# Substitutions in a minibinder against 6,7-dimethyl-8-ribityllumazine synthase

The target was 6,7-dimethyl-8-ribityllumazine synthase from Candidatus Uhrbacteria.

Target sequence: MHTNSFTKTDGRGLRFGVVRARFNAEITQGLLDGALEVLREAGVKEEDLHVVEVPGSYEIPTVASIFAKSGKVDGVLALGCIVKGETMHDQYLATAVFNTLSHISAETGVPITVGVLTVNTREQALVRSGSTDMNRGKEAAHTALEMALLTSRGVF

Starting binder sequence: MRDLNDLTLREFFEFLREFARENGLTAKAGFSAFFQDDDGDDYQVSFVIFEDDDGNEVVLEQFERRR

Folding the sequences together gives this model.
Amino acid sequence: MHTNSFTKTDGRGLRFGVVRARFNAEITQGLLDGALEVLREAGVKEEDLHVVEVPGSYEIPTVASIFAKSGKVDGVLALGCIVKGETMHDQYLATAVFNTLSHISAETGVPITVGVLTVNTREQALVRSGSTDMNRGKEAAHTALEMALLTSRGVF
Amino acid sequence: MRDLNDLTLREFFEFLREFARENGLTAKAGFSAFFQDDDGDDYQVSFVIFEDDDGNEVVLEQFERRR
Repeated sequence: MHTNSFTKTDGRGLRFGVVRARFNAEITQGLLDGALEVLREAGVKEEDLHVVEVPGSYEIPTVASIFAKSGKVDGVLALGCIVKGETMHDQYLATAVFNTLSHISAETGVPITVGVLTVNTREQALVRSGSTDMNRGKEAAHTALEMALLTSRGVF
Repeated sequence: MRDLNDLTLREFFEFLREFARENGLTAKAGFSAFFQDDDGDDYQVSFVIFEDDDGNEVVLEQFERRR
């Protein structure tokens, strides 16, 4: 995909906390790779990309809260994968993570974009974490950039 | 104004910036998430919480079907 087929977003000066879950590692690594590609292409410096790994998606909110309250980031990007039926509590896990992260954003004023896949099959997750534009990590990073610009730089 | 759910993500954020400018709003917080329903259809939910000069909150959201 060419940057010209997307309007290139200027991410220079923005700082991001990125929380990646280890569970379903191949998939979540693909999400991370895609997200970082988008953020770097937008001009976000390596020193402003703070990547932290957690065991699974349930542990994401703790680190996301630390980032959001730190005063050191303009946005938080959470990356994980929940495949329906892989765990006994997959639906409850997704609901708990999303609700908690939404609440954290509202309380701190730091936007949080969730690229946690909640898919019916592992094949669907692989398609959405590969090198194509279907990579939800890339799409989440585009959203994270827009959110950070809107909340950090106003509407000019 | 038409249904915000019919906008692309880019169009949605363009609308949000213009809406905020025209109405004197400041973006206070934002959340977005992806999910898939039982039929295998992908969705993205995005919302932004705005605040006016009096501290009143206005929330705009988009529920977008993804391909």

All structures and binding outcomes described here were computed rather than measured.

## Serine 46 to tryptophan

In the binder's second strand, Ser46, which only grazed the target's Met147, was changed to tryptophan. Predicted affinity decreased sharply, and the starting design remained the parent. The mutant could not be placed reliably on the target. A large indole ring probably did not fit the space occupied by serine.

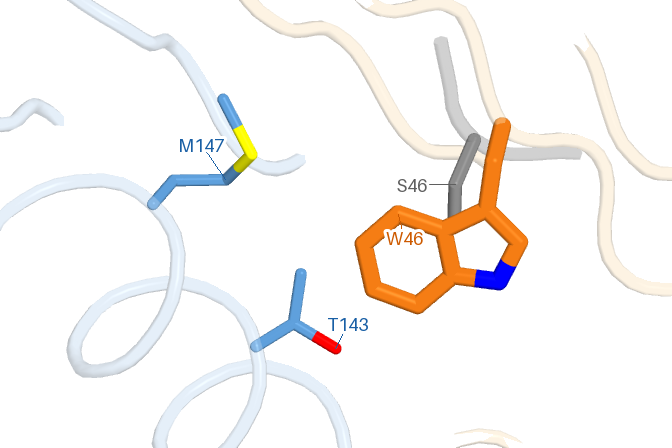
Serine 46 to tryptophan near the target's Thr143 and Met147, with the old side chain in gray, the new one in orange and target residues in blue. Each close-up shows one of several predicted models, with close polar atoms joined by dashes; the text goes by what most predictions agree on, which may be fewer bonds.

## Phenylalanine 13 to tryptophan, alanine 27 to histidine, serine 32 to valine and phenylalanine 35 to tyrosine

Phe13, in the binder's first helix, lay against the target's Thr143, Glu146, Met147 and Leu150. In the binder's first strand, Ala27 touched the target's Leu150 and Thr151, Ser32 formed backbone hydrogen bonds with Ile112 and Val114, and Phe35 brushed Thr118.

Predicted binding was greatly reduced with these substitutions, and the parent was kept. No dependable model of the complex emerged. Each substitution added bulk, so crowding was plausible, but none could be blamed individually.

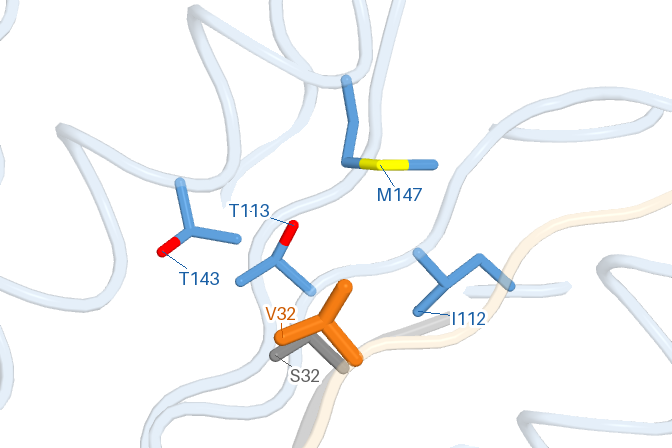
Serine 32 to valine, with the target's Ile112, Thr113, Thr143 and Met147.

## Glutamine 36 to methionine

Gln36, in the binder's first strand, rested against the target's Val119 and hydrogen-bonded to Thr118 and the backbone of Asn120. With methionine in its place, predicted affinity increased, and this mutant became the parent.

Met36 retained a backbone hydrogen bond to the target's Thr118 and lay across Val119, Asn120, Gln124 and Arg128. Methionine is flexible and nonpolar, and can settle against the hydrocarbon portions of polar side chains. This broader contact probably outweighed the hydrogen bonding given up.

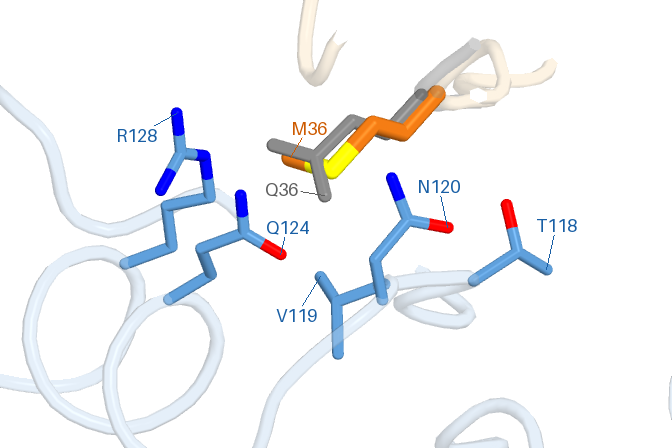
Glutamine 36 to methionine, with the target's Thr118, Val119, Asn120, Gln124 and Arg128.

## Phenylalanine 34 to alanine

The ring of Phe34, in the binder's first strand, sat against the target's Arg136, Glu139 and Ala140. Replacing it with alanine reduced predicted binding, so the parent was retained.

Ala34 made only glancing contacts, and the binder's Gln44 lost its hydrogen bond to the target's Thr143. A methyl group presumably could not cover the surface that the ring had occupied.

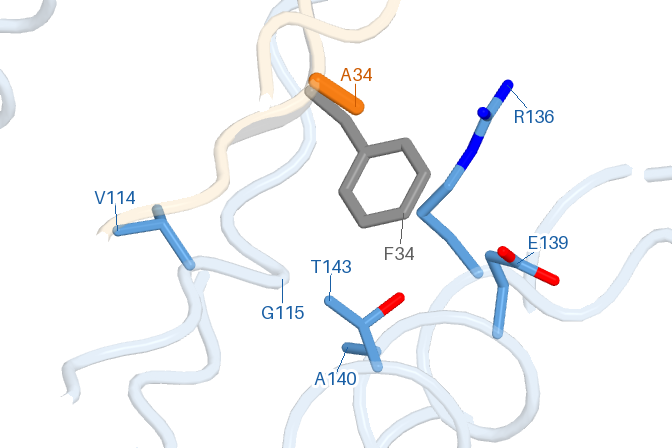
Phenylalanine 34 to alanine, with target residues including Arg136, Glu139 and Ala140.

## Lysine 28 to alanine

Lys28, in the binder's first strand, had only marginal contact with the target's Gly109 and Thr151. Predicted affinity decreased when it became alanine, and the substitution was dropped.

Ala28 still grazed the target's Gly109, while the binder's Ala29 lost its contact with that residue and its Leu9 parted from the target's His142. The strand may have shifted, although lysine's own faint contacts did not explain the result.

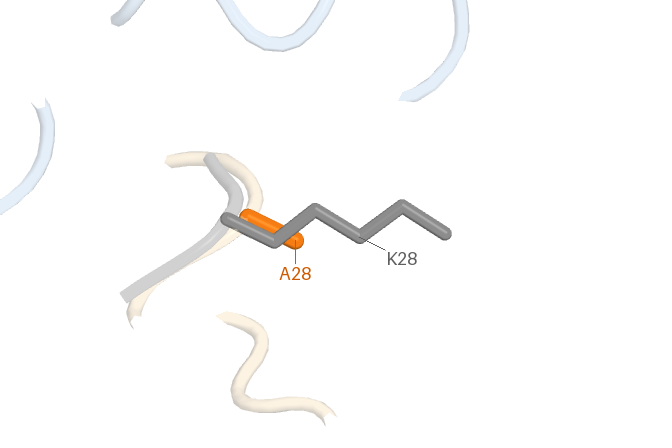
Lysine 28 to alanine, with no target residue near enough to be drawn.

## Alanine 29 to serine

The next binder residue, Ala29, rested on Gly109 in a target loop and was changed to serine. Predicted binding was improved, making this mutant the new parent.

Ser29 kept the same contact, and farther away the binder's Asp42 settled against the target's Arg128. A small polar group may have suited the loop's backbone, but no new hydrogen bond from the serine to the target appeared, leaving the cause uncertain.

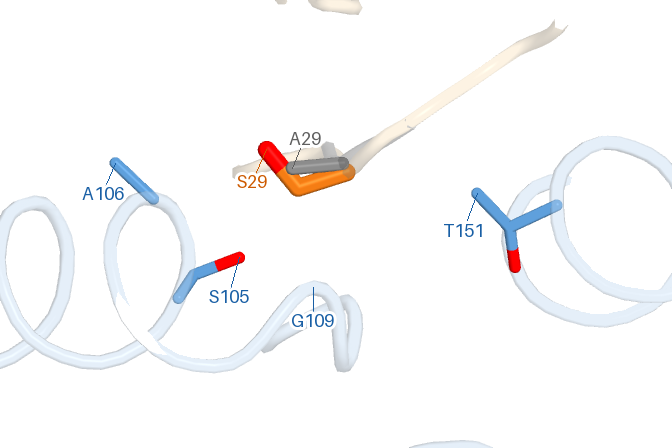
Alanine 29 to serine, with the target's Ser105, Ala106, Gly109 and Thr151.

## Serine 46 to threonine

The binder's Ser46, now in light contact with the target's Thr143 and Met147, was replaced by threonine. Predicted binding was essentially unchanged, and serine was kept.

Thr46 brushed only the target's Thr143, and some contacts elsewhere lapsed, including that of the binder's Val48 with the target's Met147. The position apparently had room for an extra methyl group, though not for tryptophan.

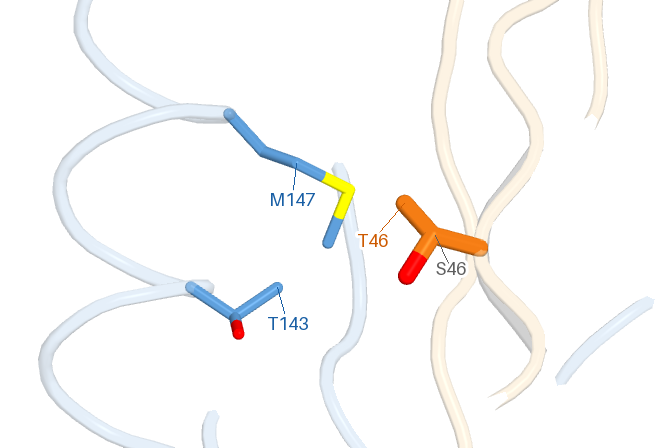
Serine 46 to threonine, with the target's Thr143 and Met147.

## Alanine 27 to methionine

Ala27, in the binder's first strand, nestled against Leu150 and Thr151 of a target helix. Substituting methionine caused a large decrease in predicted affinity, and the parent stood.

Met27 touched the same target residues without reaching new ones. Alanine probably filled the available space already, so that a longer side chain hindered the strand's close approach to the helix.

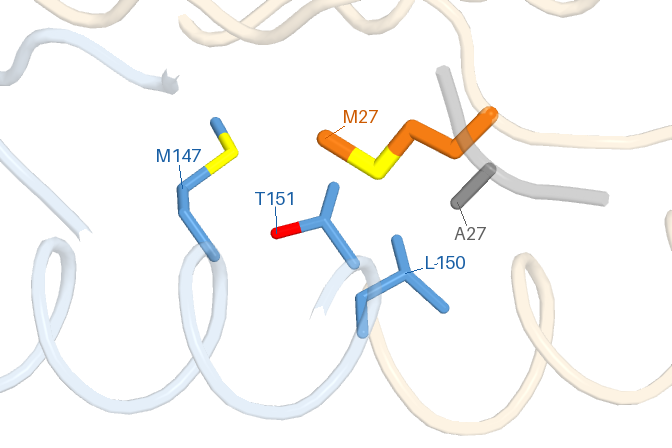
Alanine 27 to methionine, with the target's Met147, Leu150 and Thr151.

## Leucine 16 to phenylalanine

Leu16, in the binder's first helix, also leaned on the target's Leu150. With phenylalanine there, predicted binding was strongly reduced, and the mutant was set aside.

Phe16 still met the target's Leu150, so the contacts offered little explanation. The broad, rigid ring may have fitted poorly among neighboring binder side chains, even though it preserved leucine's hydrophobic character.

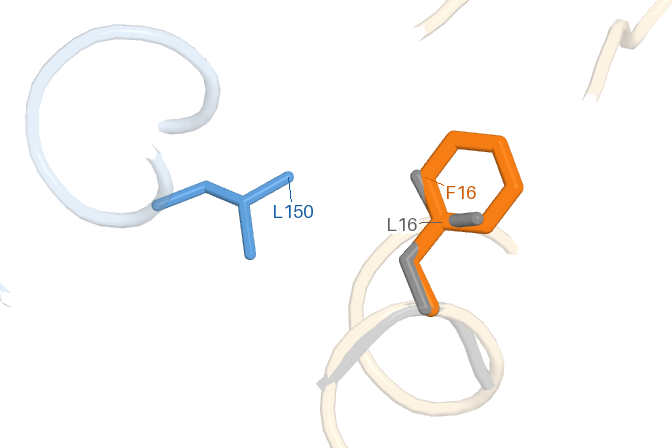
Leucine 16 to phenylalanine, with the target's Leu150.

## Arginine 17 to alanine, aspartate 39 to asparagine, phenylalanine 47 to tyrosine and isoleucine 49 to threonine

Arg17, in the binder's first helix, formed a salt bridge with the target's Glu146. The binder's Asp39, in a loop, grazed the target's Asn120. In the binder's second strand, Phe47 lightly touched the target's Ser102 and Met147, and Ile49 brushed Ala106.

Together, the substitutions decreased predicted affinity, and none was carried forward. The binder's Tyr47 gained a hydrogen bond to the target's Ser102, but Ala17 could not form the salt bridge, and neither Asn39 nor Thr49 held a lasting target contact. Losing the charge pair was a plausible cause that this mutant could not isolate.

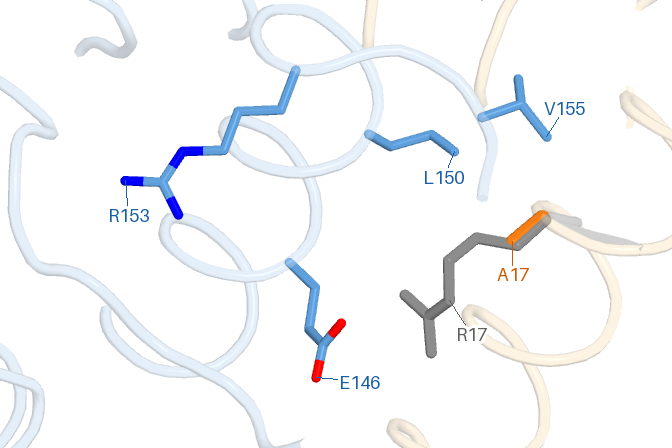
Arginine 17 to alanine, with the target's Glu146, Leu150, Arg153 and Val155.

## Phenylalanine 13 to asparagine

In the parent, the binder's helical Phe13 covered the target's Glu146, Met147 and Leu150. Predicted affinity decreased steeply on changing it to asparagine, so phenylalanine stayed.

Asn13 reached only the target's Glu146. A short polar amide was probably a poor partner for the nonpolar patch of Met147 and Leu150. The earlier mutant containing tryptophan here gave no support for going larger, although its other substitutions clouded that comparison.

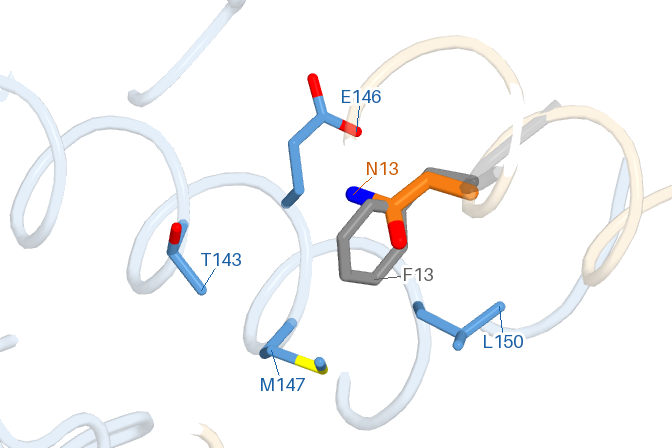
Phenylalanine 13 to asparagine, with the target's Thr143, Glu146, Met147 and Leu150.

## Alanine 27 to isoleucine, phenylalanine 34 to leucine, glutamine 44 to glutamate and valine 48 to threonine

In the binder's first strand, Ala27 adjoined the target's Leu150 and Thr151, while Phe34 lay against Arg136, Glu139 and Ala140. In its second strand, Gln44 hydrogen-bonded to the target's Thr143, and Val48 touched Met147 and Leu150.

This mutant's predicted binding was greatly reduced, and the parent was retained. Its position on the target could not be modelled with confidence. Extra bulk at binder position 27, loss of the ring at 34, a new charge at 44 and a hydroxyl facing nonpolar residues at 48 could all have contributed.

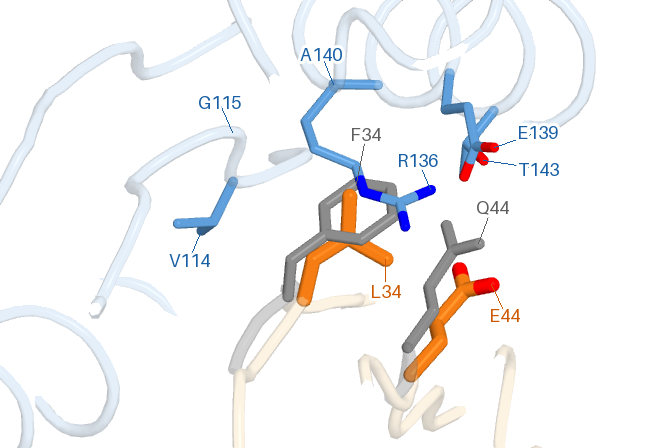
Phenylalanine 34 to leucine and glutamine 44 to glutamate, with target residues including Arg136, Glu139, Ala140 and Thr143.

## Phenylalanine 34 to leucine

The binder's Phe34, which spanned the target's Arg136, Glu139 and Ala140, was next changed to leucine alone. Predicted affinity decreased markedly, and the parent was again kept.

Leu34 held on to only the target's Arg136. Since alanine had also reduced predicted binding, the site seemed to favor a flat aromatic ring, which can lie along an arginine side chain. The contacts did not explain why leucine cost more than alanine had in an earlier parent.

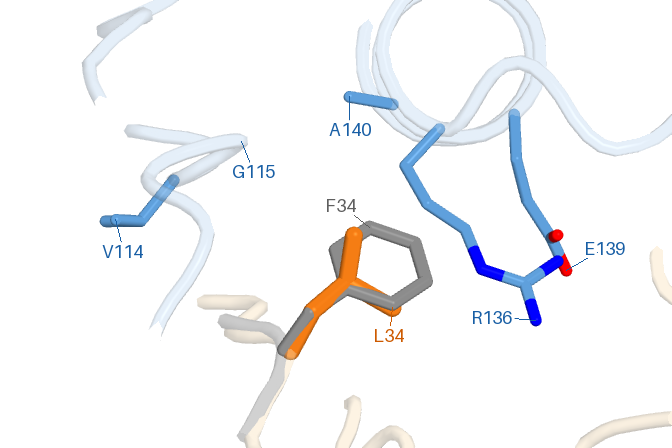
Phenylalanine 34 to leucine, with the target's Val114, Gly115, Arg136, Glu139 and Ala140.

## Aspartate 42 to glutamate, glutamate 64 to arginine, arginine 66 to leucine and arginine 67 to glutamine

Asp42, in the binder's second strand, formed salt bridges with the target's Arg128 and Arg136, whereas Glu64, in its third strand, had no persistent target contact. In the binder's tail, Arg66 paired with the target's Glu139 but lay near the like charge of Arg136, and Arg67 skimmed Met134 and Arg136.

Predicted binding was improved, and the mutant became the parent with all its substitutions. The binder's Glu42 preserved the salt bridges, and Arg64 took over the pairing with the target's Glu139. The binder's Leu66 rested against the target's Arg136, to which Gln67 made a backbone hydrogen bond. The set probably relieved repulsion near that arginine while preserving favorable charge pairs, but no single substitution could be credited.

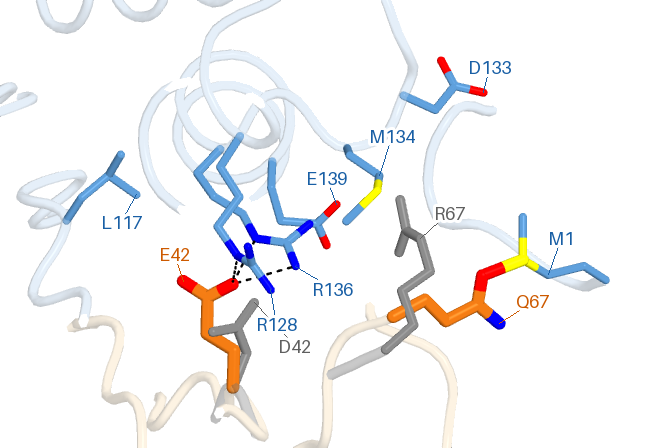
Aspartate 42 to glutamate and arginine 67 to glutamine, with target residues including Arg128, Met134, Arg136 and Glu139.

## Aspartate 38 to asparagine

Asp38, in a binder loop, made slight contact with the target's Asn120 and was replaced by asparagine. There was no appreciable change in predicted affinity, so aspartate remained.

Asn38 formed a hydrogen bond with the target's Lys84. Such a bond on a loop may bring little net benefit, because water competes for the same groups.

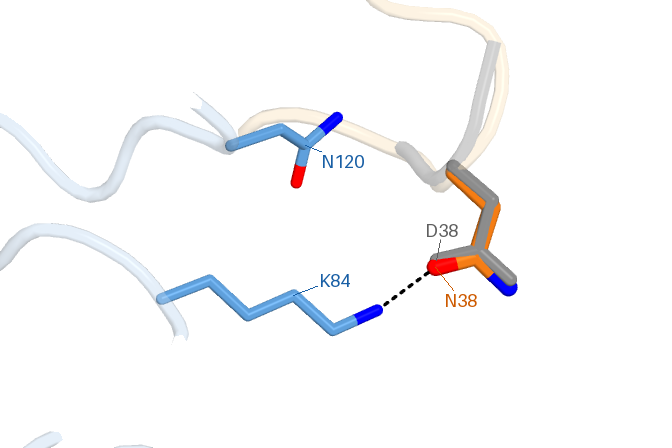
Aspartate 38 to asparagine, with the target's Lys84 and Asn120.

## Phenylalanine 31 to valine, phenylalanine 35 to tyrosine, aspartate 37 to leucine and glutamate 42 to serine

In the binder's first strand, Phe31 sat among the target's Phe98, Leu101, Ser102, Ile112 and Val114, Phe35 grazed Thr118, and the backbone of Asp37 hydrogen-bonded to Asn120. The binder's Glu42 formed salt bridges with the target's Arg128 and Arg136.

Predicted affinity decreased for the combined mutant, leaving the parent in place. The binder's Tyr35 and Leu37 kept their predecessors' contacts. However, Val31 reached only the target's Phe98 and Ser102, and Ser42 offered a hydrogen bond to Arg136 instead of salt bridges. An underfilled hydrophobic site and lost charge pairing were both likely causes, and could not be separated.

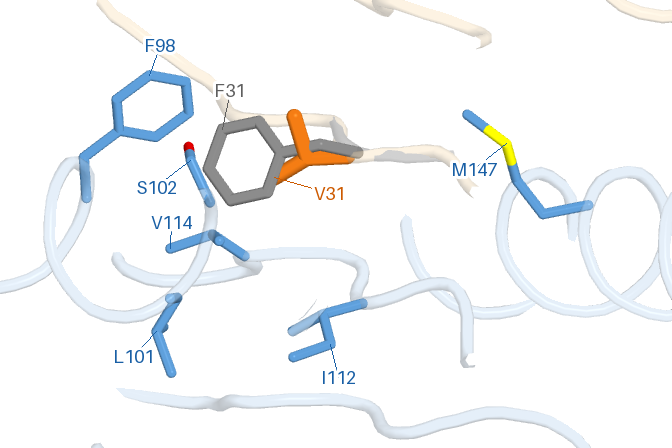
Phenylalanine 31 to valine, with target residues including Phe98, Leu101, Ser102, Ile112 and Val114.

## The final design

The best design combined glutamine 36 to methionine, alanine 29 to serine, aspartate 42 to glutamate, glutamate 64 to arginine, arginine 66 to leucine and arginine 67 to glutamine. Its predicted binding was greatly improved over the starting design, and its interface was modelled with confidence.

Final binder sequence: MRDLNDLTLREFFEFLREFARENGLTAKSGFSAFFMDDDGDEYQVSFVIFEDDDGNEVVLEQFRRLQ

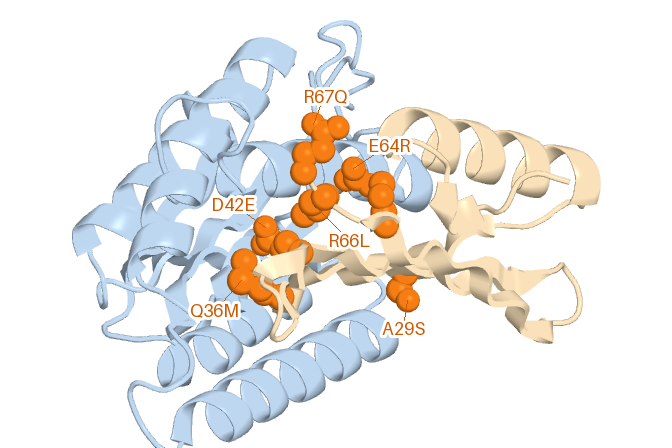
The whole final complex, with the target in pale blue, the binder in pale orange and side chains that differ from the start as orange spheres.

## What the predictions favored against this target

The predictions favored a binder strand that paired, through the backbone of Gly30 and Ser32, with the target strand at Ile112 and Val114. Phenylalanine was preferred at binder position 13, over the target's Met147 and Leu150, and at 34, against Arg136, Glu139 and Ala140. The binder's Phe31 filled the hydrophobic site around the target's Phe98, though it was never varied alone. Methionine suited binder position 36, beside the target's Val119, Asn120 and Gln124, and serine suited position 29, beside Gly109.

Around these contacts, the favored design matched charges. An acidic residue at binder position 42 faced the target's Arg128 and Arg136, the binder's Arg17 and Arg64 paired with the target's Glu146 and Glu139, and neutral tail residues lay beside Arg136. This pattern rested on mutants with several substitutions, so the value of each part was less certain.

The predictions argued against added bulk near the target's Thr143, Met147 and Leu150, favoring leucine at binder position 16, alanine at 27, and serine or threonine at 46. They also disfavored trimming the binder's Lys28 to alanine or exchanging its Phe13 or Phe34 for smaller side chains.